# Side-chain swaps in an antibody Fv against a bacterial target

The target was a bacterial dinitrogenase iron-molybdenum cofactor biosynthesis domain-containing protein.

Target sequence: MDKIALIRIAVPTNDEVNIFPKMLGMADKMFIYEINEVQIKLIEKRNNPYAKTQQHLKTLDVYELLHDCEIIISAHIGKKGIQRLQERGVKLMYKKGNIQKALQDIL

Starting Fv, with heavy and light chains each numbered sequentially: VH: QVQLVQSGAEVKKPGASVKVSCKASGYTITSHFLNWVRQAPGQGLEWIGVIFPQFDIEWLDQKFKDRVTITVDKSTSTAYMELSSLRSEDTAVYYCARNSLIENPGSYWGQGTLVTVSS VL: EIVLTQSPATLSLSPGERATLSCRASESLLYDGINFLNWFQQKPGQPPKLLIHAASNLASGVPSRFSGSGSGTDFTLTISSLEPEDFAVYFCQQFVSRTRTFGGGTKVEIK

The predicted pose of the binder on its target:
């Protein structure tokens, strides 16, 4: 079956307005956006149950938490996380500040 | 103001390759899907593939995936579609097309590039 | 891949008549409340021109005599009163799947 023509982007956030300013895995939430030729839509506010977990374990858990995302927009990602996500083909985009502005800048 | 201008007509022999260019103006070429479509004489439209360079996205129709290369030169705002191992049935007008419902909504097509493959 | 079947293949009408063109999809084009189907018009020697996006939304600059309807697998393009410039070929296109496809087209010609 051919896949749906959309791109999923994960954005870590605590305040639901700004990109989380620290390491990806420390954020309370991951906002999941879908982009297609019609719209950009927030489809899920995904809780990060690993936000209070040990730092080195968060890398593996973030990989599984974001299994359906092709792109991550984050201020920071740890070196081990970068390698793991890139090996899966995840595109990493480094941005800070307002989520909506970051999405507009991409498009 | 969005404009797509394609390279001129080409005549090729079977087995050769062709590279069609598509120069974009009035928008940032990396910022949205850019499609390639062809139309054989007297026939319907056939989708070849799409590129979204900002996200490193390239989706190709299965029948073309081994013969088509789609690239973008960001410095010249130009996309390229190269089709290799040409056959007579590849004779067609080749179009680049940008469809966007988000920014600069509308559908913009290049003028078309006739590629003729004759033995 | 998703197959789009357009009917009729040819529609012979006179100016002022109503044209009704059908596009049927082998799979639903509905995702998240949106039908991912476009209608294009093509005149000889020209690239296609977008008429309707997302099944029912009139594209900028397109006359109001054009309208689109339908959902899921069955879609219709209607031209309420044909003008001389409307005699052309019309294609539907789906973009719900990564592999985009076109219908075979309906030629609207002078009777």

All structures and binding changes here were computed, not measured.

## Design 1: heavy glutamate 103 to aspartate; light isoleucine 34 to phenylalanine, serine 97 to phenylalanine, arginine 98 to serine

Predicted binding with these swaps worsened. No reliable pose emerged. In the parent sequence, light Arg98 had formed a salt bridge with target Glu70, which serine could not replace, so that loss may have contributed.

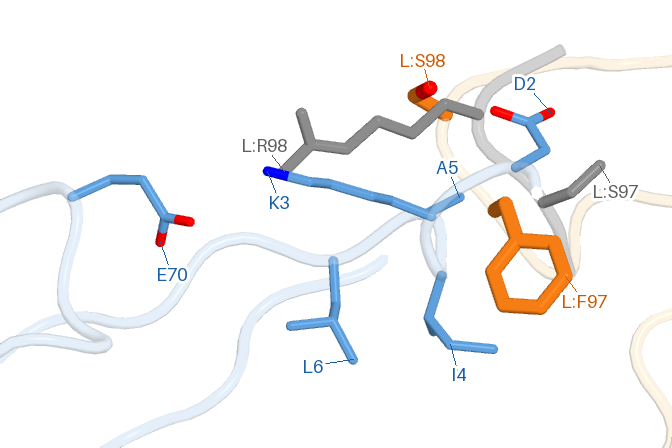
Light arginine 98 to serine and serine 97 to phenylalanine are overlaid on the parent pose, old side chains gray and new orange, with target Asp2, Lys3 and Glu70 blue. These views use one predicted model apiece and draw its polar contacts as dashes; the text goes by what most predictions agree on, which may be fewer bonds.

## Design 2: heavy phenylalanine 33 to tryptophan, phenylalanine 55 to serine, isoleucine 102 to tryptophan; light serine 97 to lysine

The computed change in binding was an increase. Heavy Trp102 left target Val38 but added Ile35, Asn36 and Leu107, suggesting that a broad ring suited this largely hydrophobic patch. Light Lys97 traded a hydrogen bond to target Asp2 for packing against Asp2 and Ile4.

Heavy Trp33 kept only target Glu37, and heavy Ser55 only target Ile71. Heavy Asn99 gained a hydrogen bond to target Glu37, while heavy Asp56 lost its salt bridge to target Lys91. All four swaps entered the parent sequence, their separate contributions unresolved.

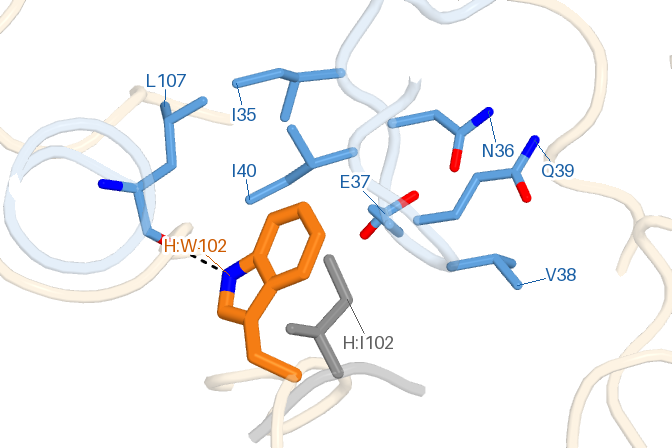
Heavy isoleucine 102 to tryptophan is shown with target Ile35, Ile40 and Leu107.

## Design 3: heavy glutamine 54 to glutamate, asparagine 99 to phenylalanine; light valine 96 to phenylalanine, lysine 97 to glycine

Placed in the parent sequence, these swaps severely impaired predicted binding. The pose was uncertain. Heavy Phe99 could not reproduce asparagine's hydrogen bond to target Glu37, and light Gly97 had no side chain to lay against target Asp2 and Ile4, both plausible costs.

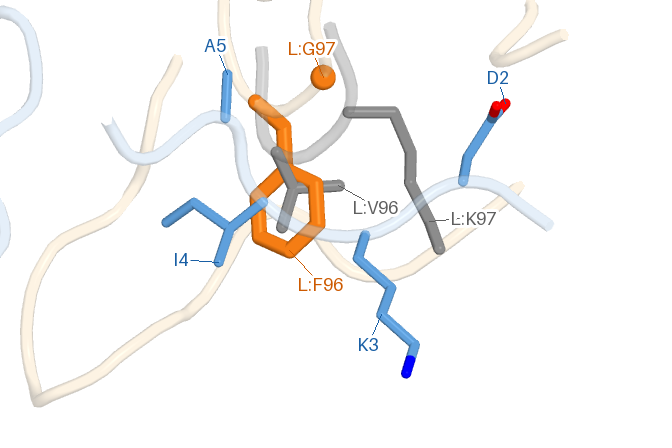
Light valine 96 to phenylalanine and lysine 97 to glycine appear beside target Asp2 through Ala5.

## Design 4: heavy serine 31 to glutamine, proline 53 to glutamate, tryptophan 59 to arginine; light valine 96 to isoleucine

This combination was predicted to be a major setback. Heavy Trp59 in CDR-H2 had covered target Ala5, Leu6 and Ile7. A charge probably suited that nonpolar stretch poorly, although there was no dependable structure to check.

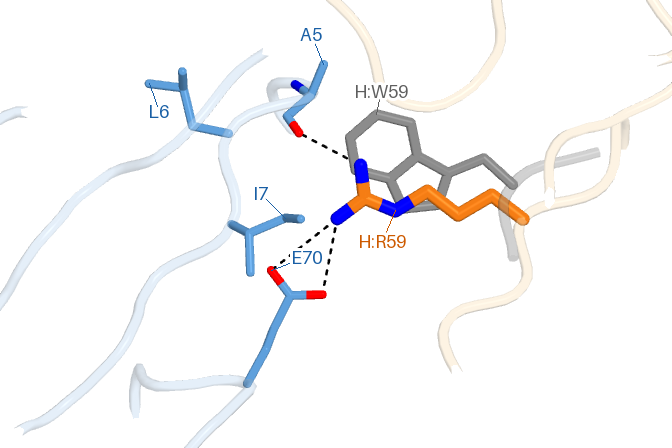
Heavy tryptophan 59 to arginine is shown with target Ala5, Leu6 and Ile7.

## Design 5: heavy serine 31 to asparagine, phenylalanine 52 to tyrosine; light arginine 98 to leucine, arginine 100 to leucine

For modelled binding, these swaps were very harmful. The Fv could not be placed reliably. Light Arg98 and Arg100 in CDR-L3 had paired with target Glu70 and Glu37, respectively, so losing both charges was a likely cause.

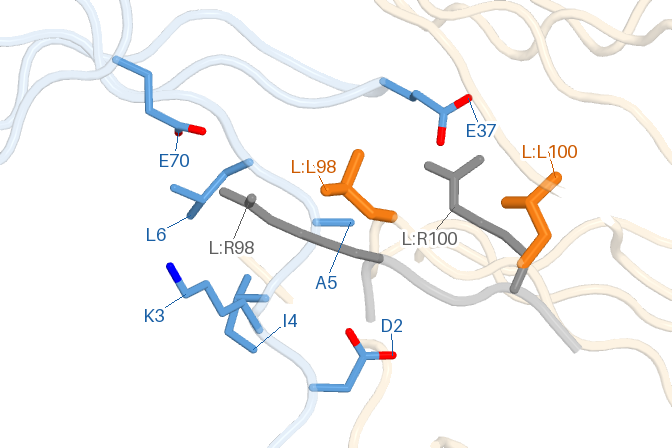
Light arginines 98 and 100 to leucine are overlaid on the parent pose near target Glu37 and Glu70.

## Design 6: heavy glutamine 54 to lysine; light alanine 55 to valine

This variant was predicted to bind better. Heavy Gln54 had rested against target Met93 and Ile106. Lysine kept Ile106, packed against target Asp105 and hydrogen-bonded to its backbone, plausibly helped by the opposite charges. Light position 55 made no consistent contact before or after, though an indirect effect remained possible. Both swaps were carried forward.

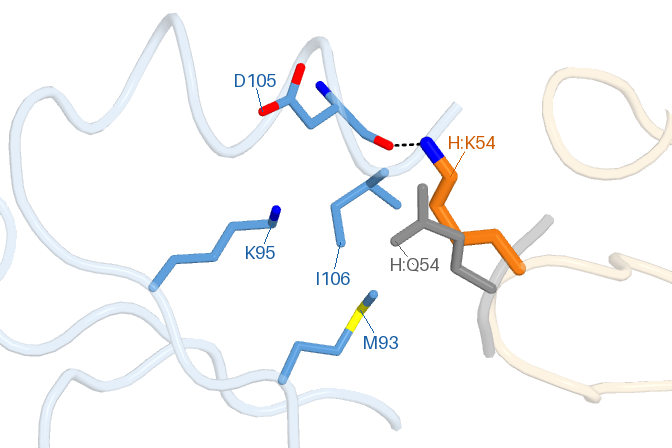
Heavy glutamine 54 to lysine appears with target Met93, Asp105 and Ile106.

## Design 7: heavy histidine 32 to asparagine, lysine 54 to glutamine, tryptophan 102 to lysine; light lysine 97 to serine

Computed binding with these swaps worsened. Heavy Lys102 retained target Leu107 but lost Gln39 and Ile40, while light Ser97 only grazed the target's N-terminal segment. Heavy Gln54 lost packing against target Asp105, and heavy Asn99 its hydrogen bond to target Glu37. The cost may have been shared among these sites.

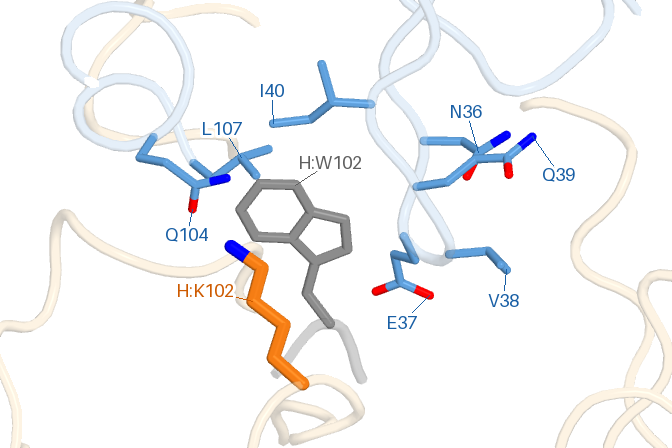
Heavy tryptophan 102 to lysine is shown with target Gln39, Ile40 and Leu107.

## Design 8: heavy serine 31 to glycine, aspartate 56 to glutamine; light tyrosine 31 to tryptophan, valine 96 to serine

The predicted change in binding was a large decrease. Light Tyr31 in CDR-L1 had packed against target Ile4 and Leu6 and hydrogen-bonded to Glu34. Tryptophan, bulkier and lacking the hydroxyl, may have disrupted that fit, but the pose was unresolved.

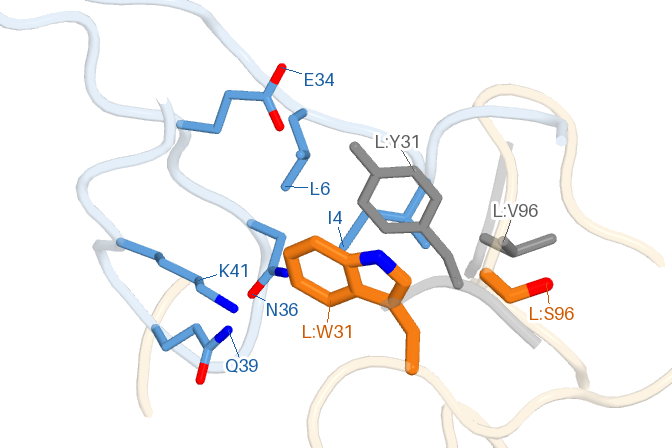
Light tyrosine 31 to tryptophan and valine 96 to serine appear with target Ile4, Leu6 and Glu34.

## Design 9: heavy tryptophan 33 to methionine, leucine 34 to valine, aspartate 56 to glutamate, asparagine 99 to arginine

Introduced into the parent sequence, these swaps boosted predicted binding. Heavy Arg99 in CDR-H3 replaced a hydrogen bond to target Glu37 with a salt bridge, a plausible but unisolated source of the gain. Heavy Met33 kept target Glu37 and lost Asn36, heavy Val34 made no stable contact, and heavy Glu56 only brushed target Lys91.

Target Leu107 lost contact with heavy Trp102 but gained packing and a backbone hydrogen bond with heavy Lys54. All four swaps were kept.

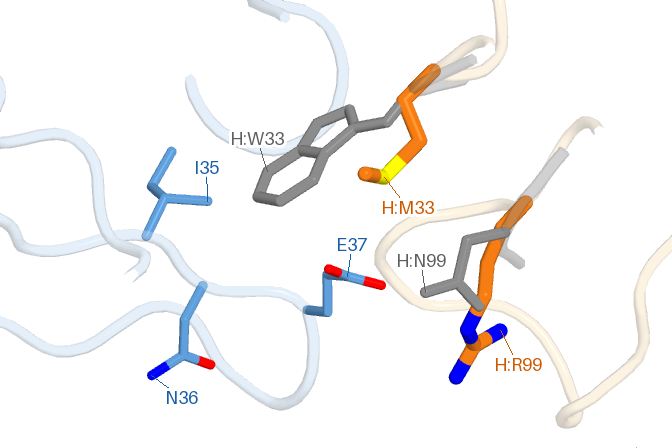
Heavy tryptophan 33 to methionine and asparagine 99 to arginine appear beside target Asn36 and Glu37.

## Design 10: heavy leucine 101 to aspartate; light histidine 53 to isoleucine, valine 96 to threonine, arginine 100 to isoleucine

This set was computed to be a severe setback. No trustworthy pose resulted. Light Ile100 could not keep the salt bridge to target Glu37, and heavy Asp101 put an acid where leucine had touched that same glutamate, probably causing repulsion.

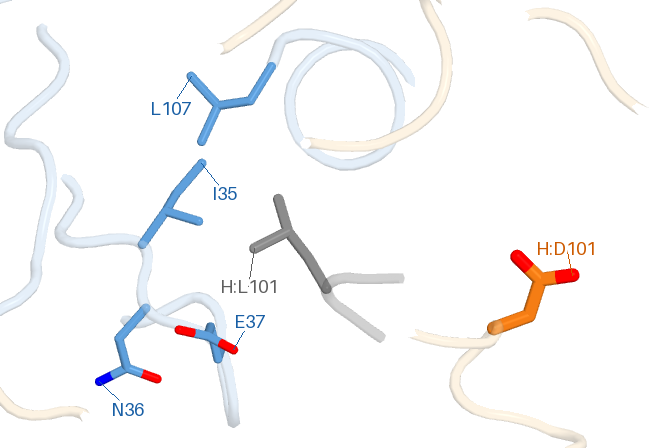
Heavy leucine 101 to aspartate is overlaid on the parent pose near target Glu37 and Leu107.

## Design 11: light phenylalanine 36 to isoleucine, phenylalanine 95 to leucine

For predicted binding, this pair was harmful. Both rings had pressed against target Val38. Light Ile36 lost that contact and target Asn36, light Leu95 kept only target Glu37, and light Ile34 lost target Gln39. The smaller side chains apparently lacked the reach to enclose this target loop.

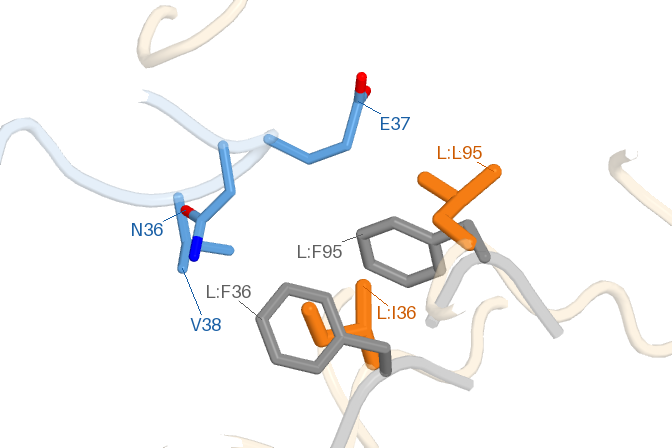
Light phenylalanine 36 to isoleucine and phenylalanine 95 to leucine appear with target Asn36 through Val38.

## Design 12: heavy serine 55 to phenylalanine, arginine 99 to threonine; light aspartate 32 to asparagine, valine 96 to tyrosine

This variant was predicted to bind far worse. Heavy Thr99 offered target Glu37 only a hydrogen bond, light Asn32 lost the salt bridge to target Lys41 and hydrogen bond to Gln39, and heavy Lys54 lost a salt bridge to target Asp105.

Heavy Phe55 gained packing against target Ile71, Met93, Ile106 and Leu107, light Tyr96 reached target Ile4, and heavy Glu56 paired with target Lys91. The lost charge pairs seemed to outweigh these additions.

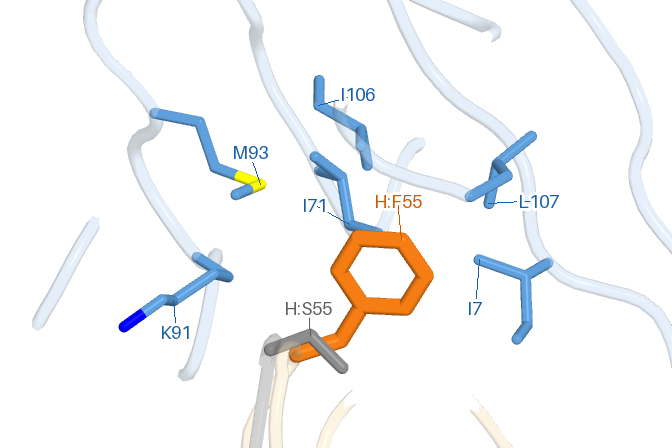
Heavy serine 55 to phenylalanine is shown with target Ile71, Met93, Ile106 and Leu107.

## Design 13: heavy leucine 101 to isoleucine, tryptophan 102 to isoleucine

Modelled binding with these CDR-H3 swaps worsened. Heavy Ile101 lost target Glu37, heavy Ile102 lost target Ile35 and Ile40, and heavy Lys54 let go of target Leu107. Two short, beta-branched side chains probably filled this surface less well.

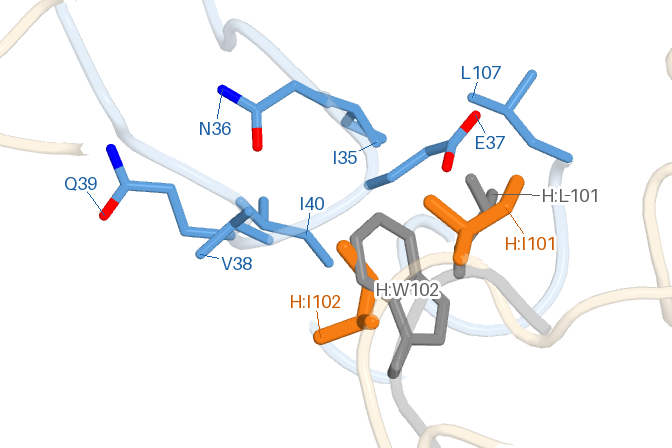
Heavy leucine 101 and tryptophan 102 to isoleucine appear with target Ile35, Glu37 and Ile40.

## Design 14: heavy serine 55 to alanine, leucine 101 to phenylalanine; light isoleucine 34 to threonine, arginine 98 to valine

The computed change in binding was a steep decrease. Light Arg98 had hydrogen-bonded to the target backbone at Lys3, Ile4 and Leu6 and paired with Glu70. Valine lacked the reach and charge to sustain that whole network, though without a credible pose this explanation remained tentative.

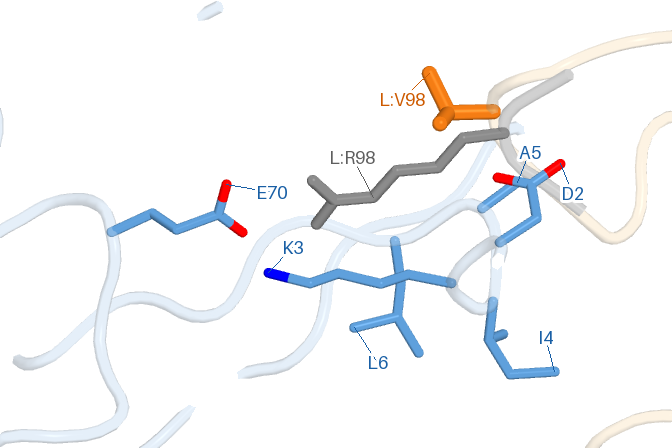
Light arginine 98 to valine is overlaid on the parent pose near target Ile4, Leu6 and Glu70.

## Design 15: heavy phenylalanine 52 to tyrosine, lysine 54 to tryptophan, isoleucine 57 to threonine; light phenylalanine 95 to leucine

Placed in the parent sequence, these swaps greatly impaired predicted binding. The new contacts could not be established. Heavy Trp54 removed the charge facing target Asp105, and heavy Thr57 may have weakened packing against target Ile7, Ile71 and Lys91.

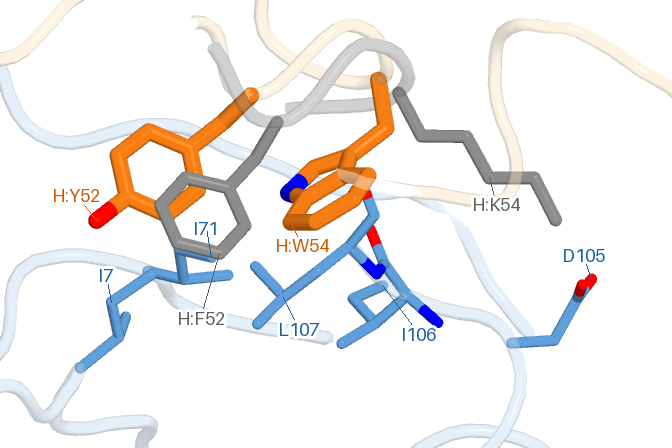
Heavy lysine 54 to tryptophan and phenylalanine 52 to tyrosine are overlaid on the parent pose near target Ile7, Asp105 and Leu107.

## The resulting Fv

Design 9, which also carried the swaps of designs 2 and 6, was the best. It had a confidently modelled interface and was predicted to bind far better than the starting Fv.

Final sequence: VH: QVQLVQSGAEVKKPGASVKVSCKASGYTITSHMVNWVRQAPGQGLEWIGVIFPKSEIEWLDQKFKDRVTITVDKSTSTAYMELSSLRSEDTAVYYCARRSLWENPGSYWGQGTLVTVSS VL: EIVLTQSPATLSLSPGERATLSCRASESLLYDGINFLNWFQQKPGQPPKLLIHAVSNLASGVPSRFSGSGSGTDFTLTISSLEPEDFAVYFCQQFVKRTRTFGGGTKVEIK

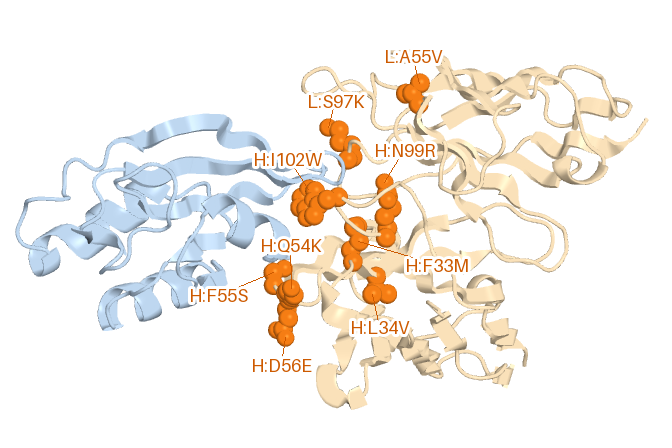
The final complex is shown with the target pale blue, the Fv pale orange and side chains differing from the start as orange spheres.

## What this target wanted

The predictions favored complementary charges: heavy Arg99 and light Arg100 at target Glu37, light Arg98 at target Glu70, heavy Lys54 at target Asp105, and light Asp32 at target Lys41.

They also favored aromatic packing, with heavy Trp102 on target Ile35 and Ile40, light Phe36 and Phe95 around target Val38, and heavy Trp59 and light Tyr31 along the target's N-terminal segment.

Designs that removed those charges, shrank those rings or put an acid beside target Glu37 fared worse, as did every design replacing light Val96. A ring at heavy position 55 appeared dispensable despite its extensive packing. Because swaps always came in groups, each single-position preference remained an inference.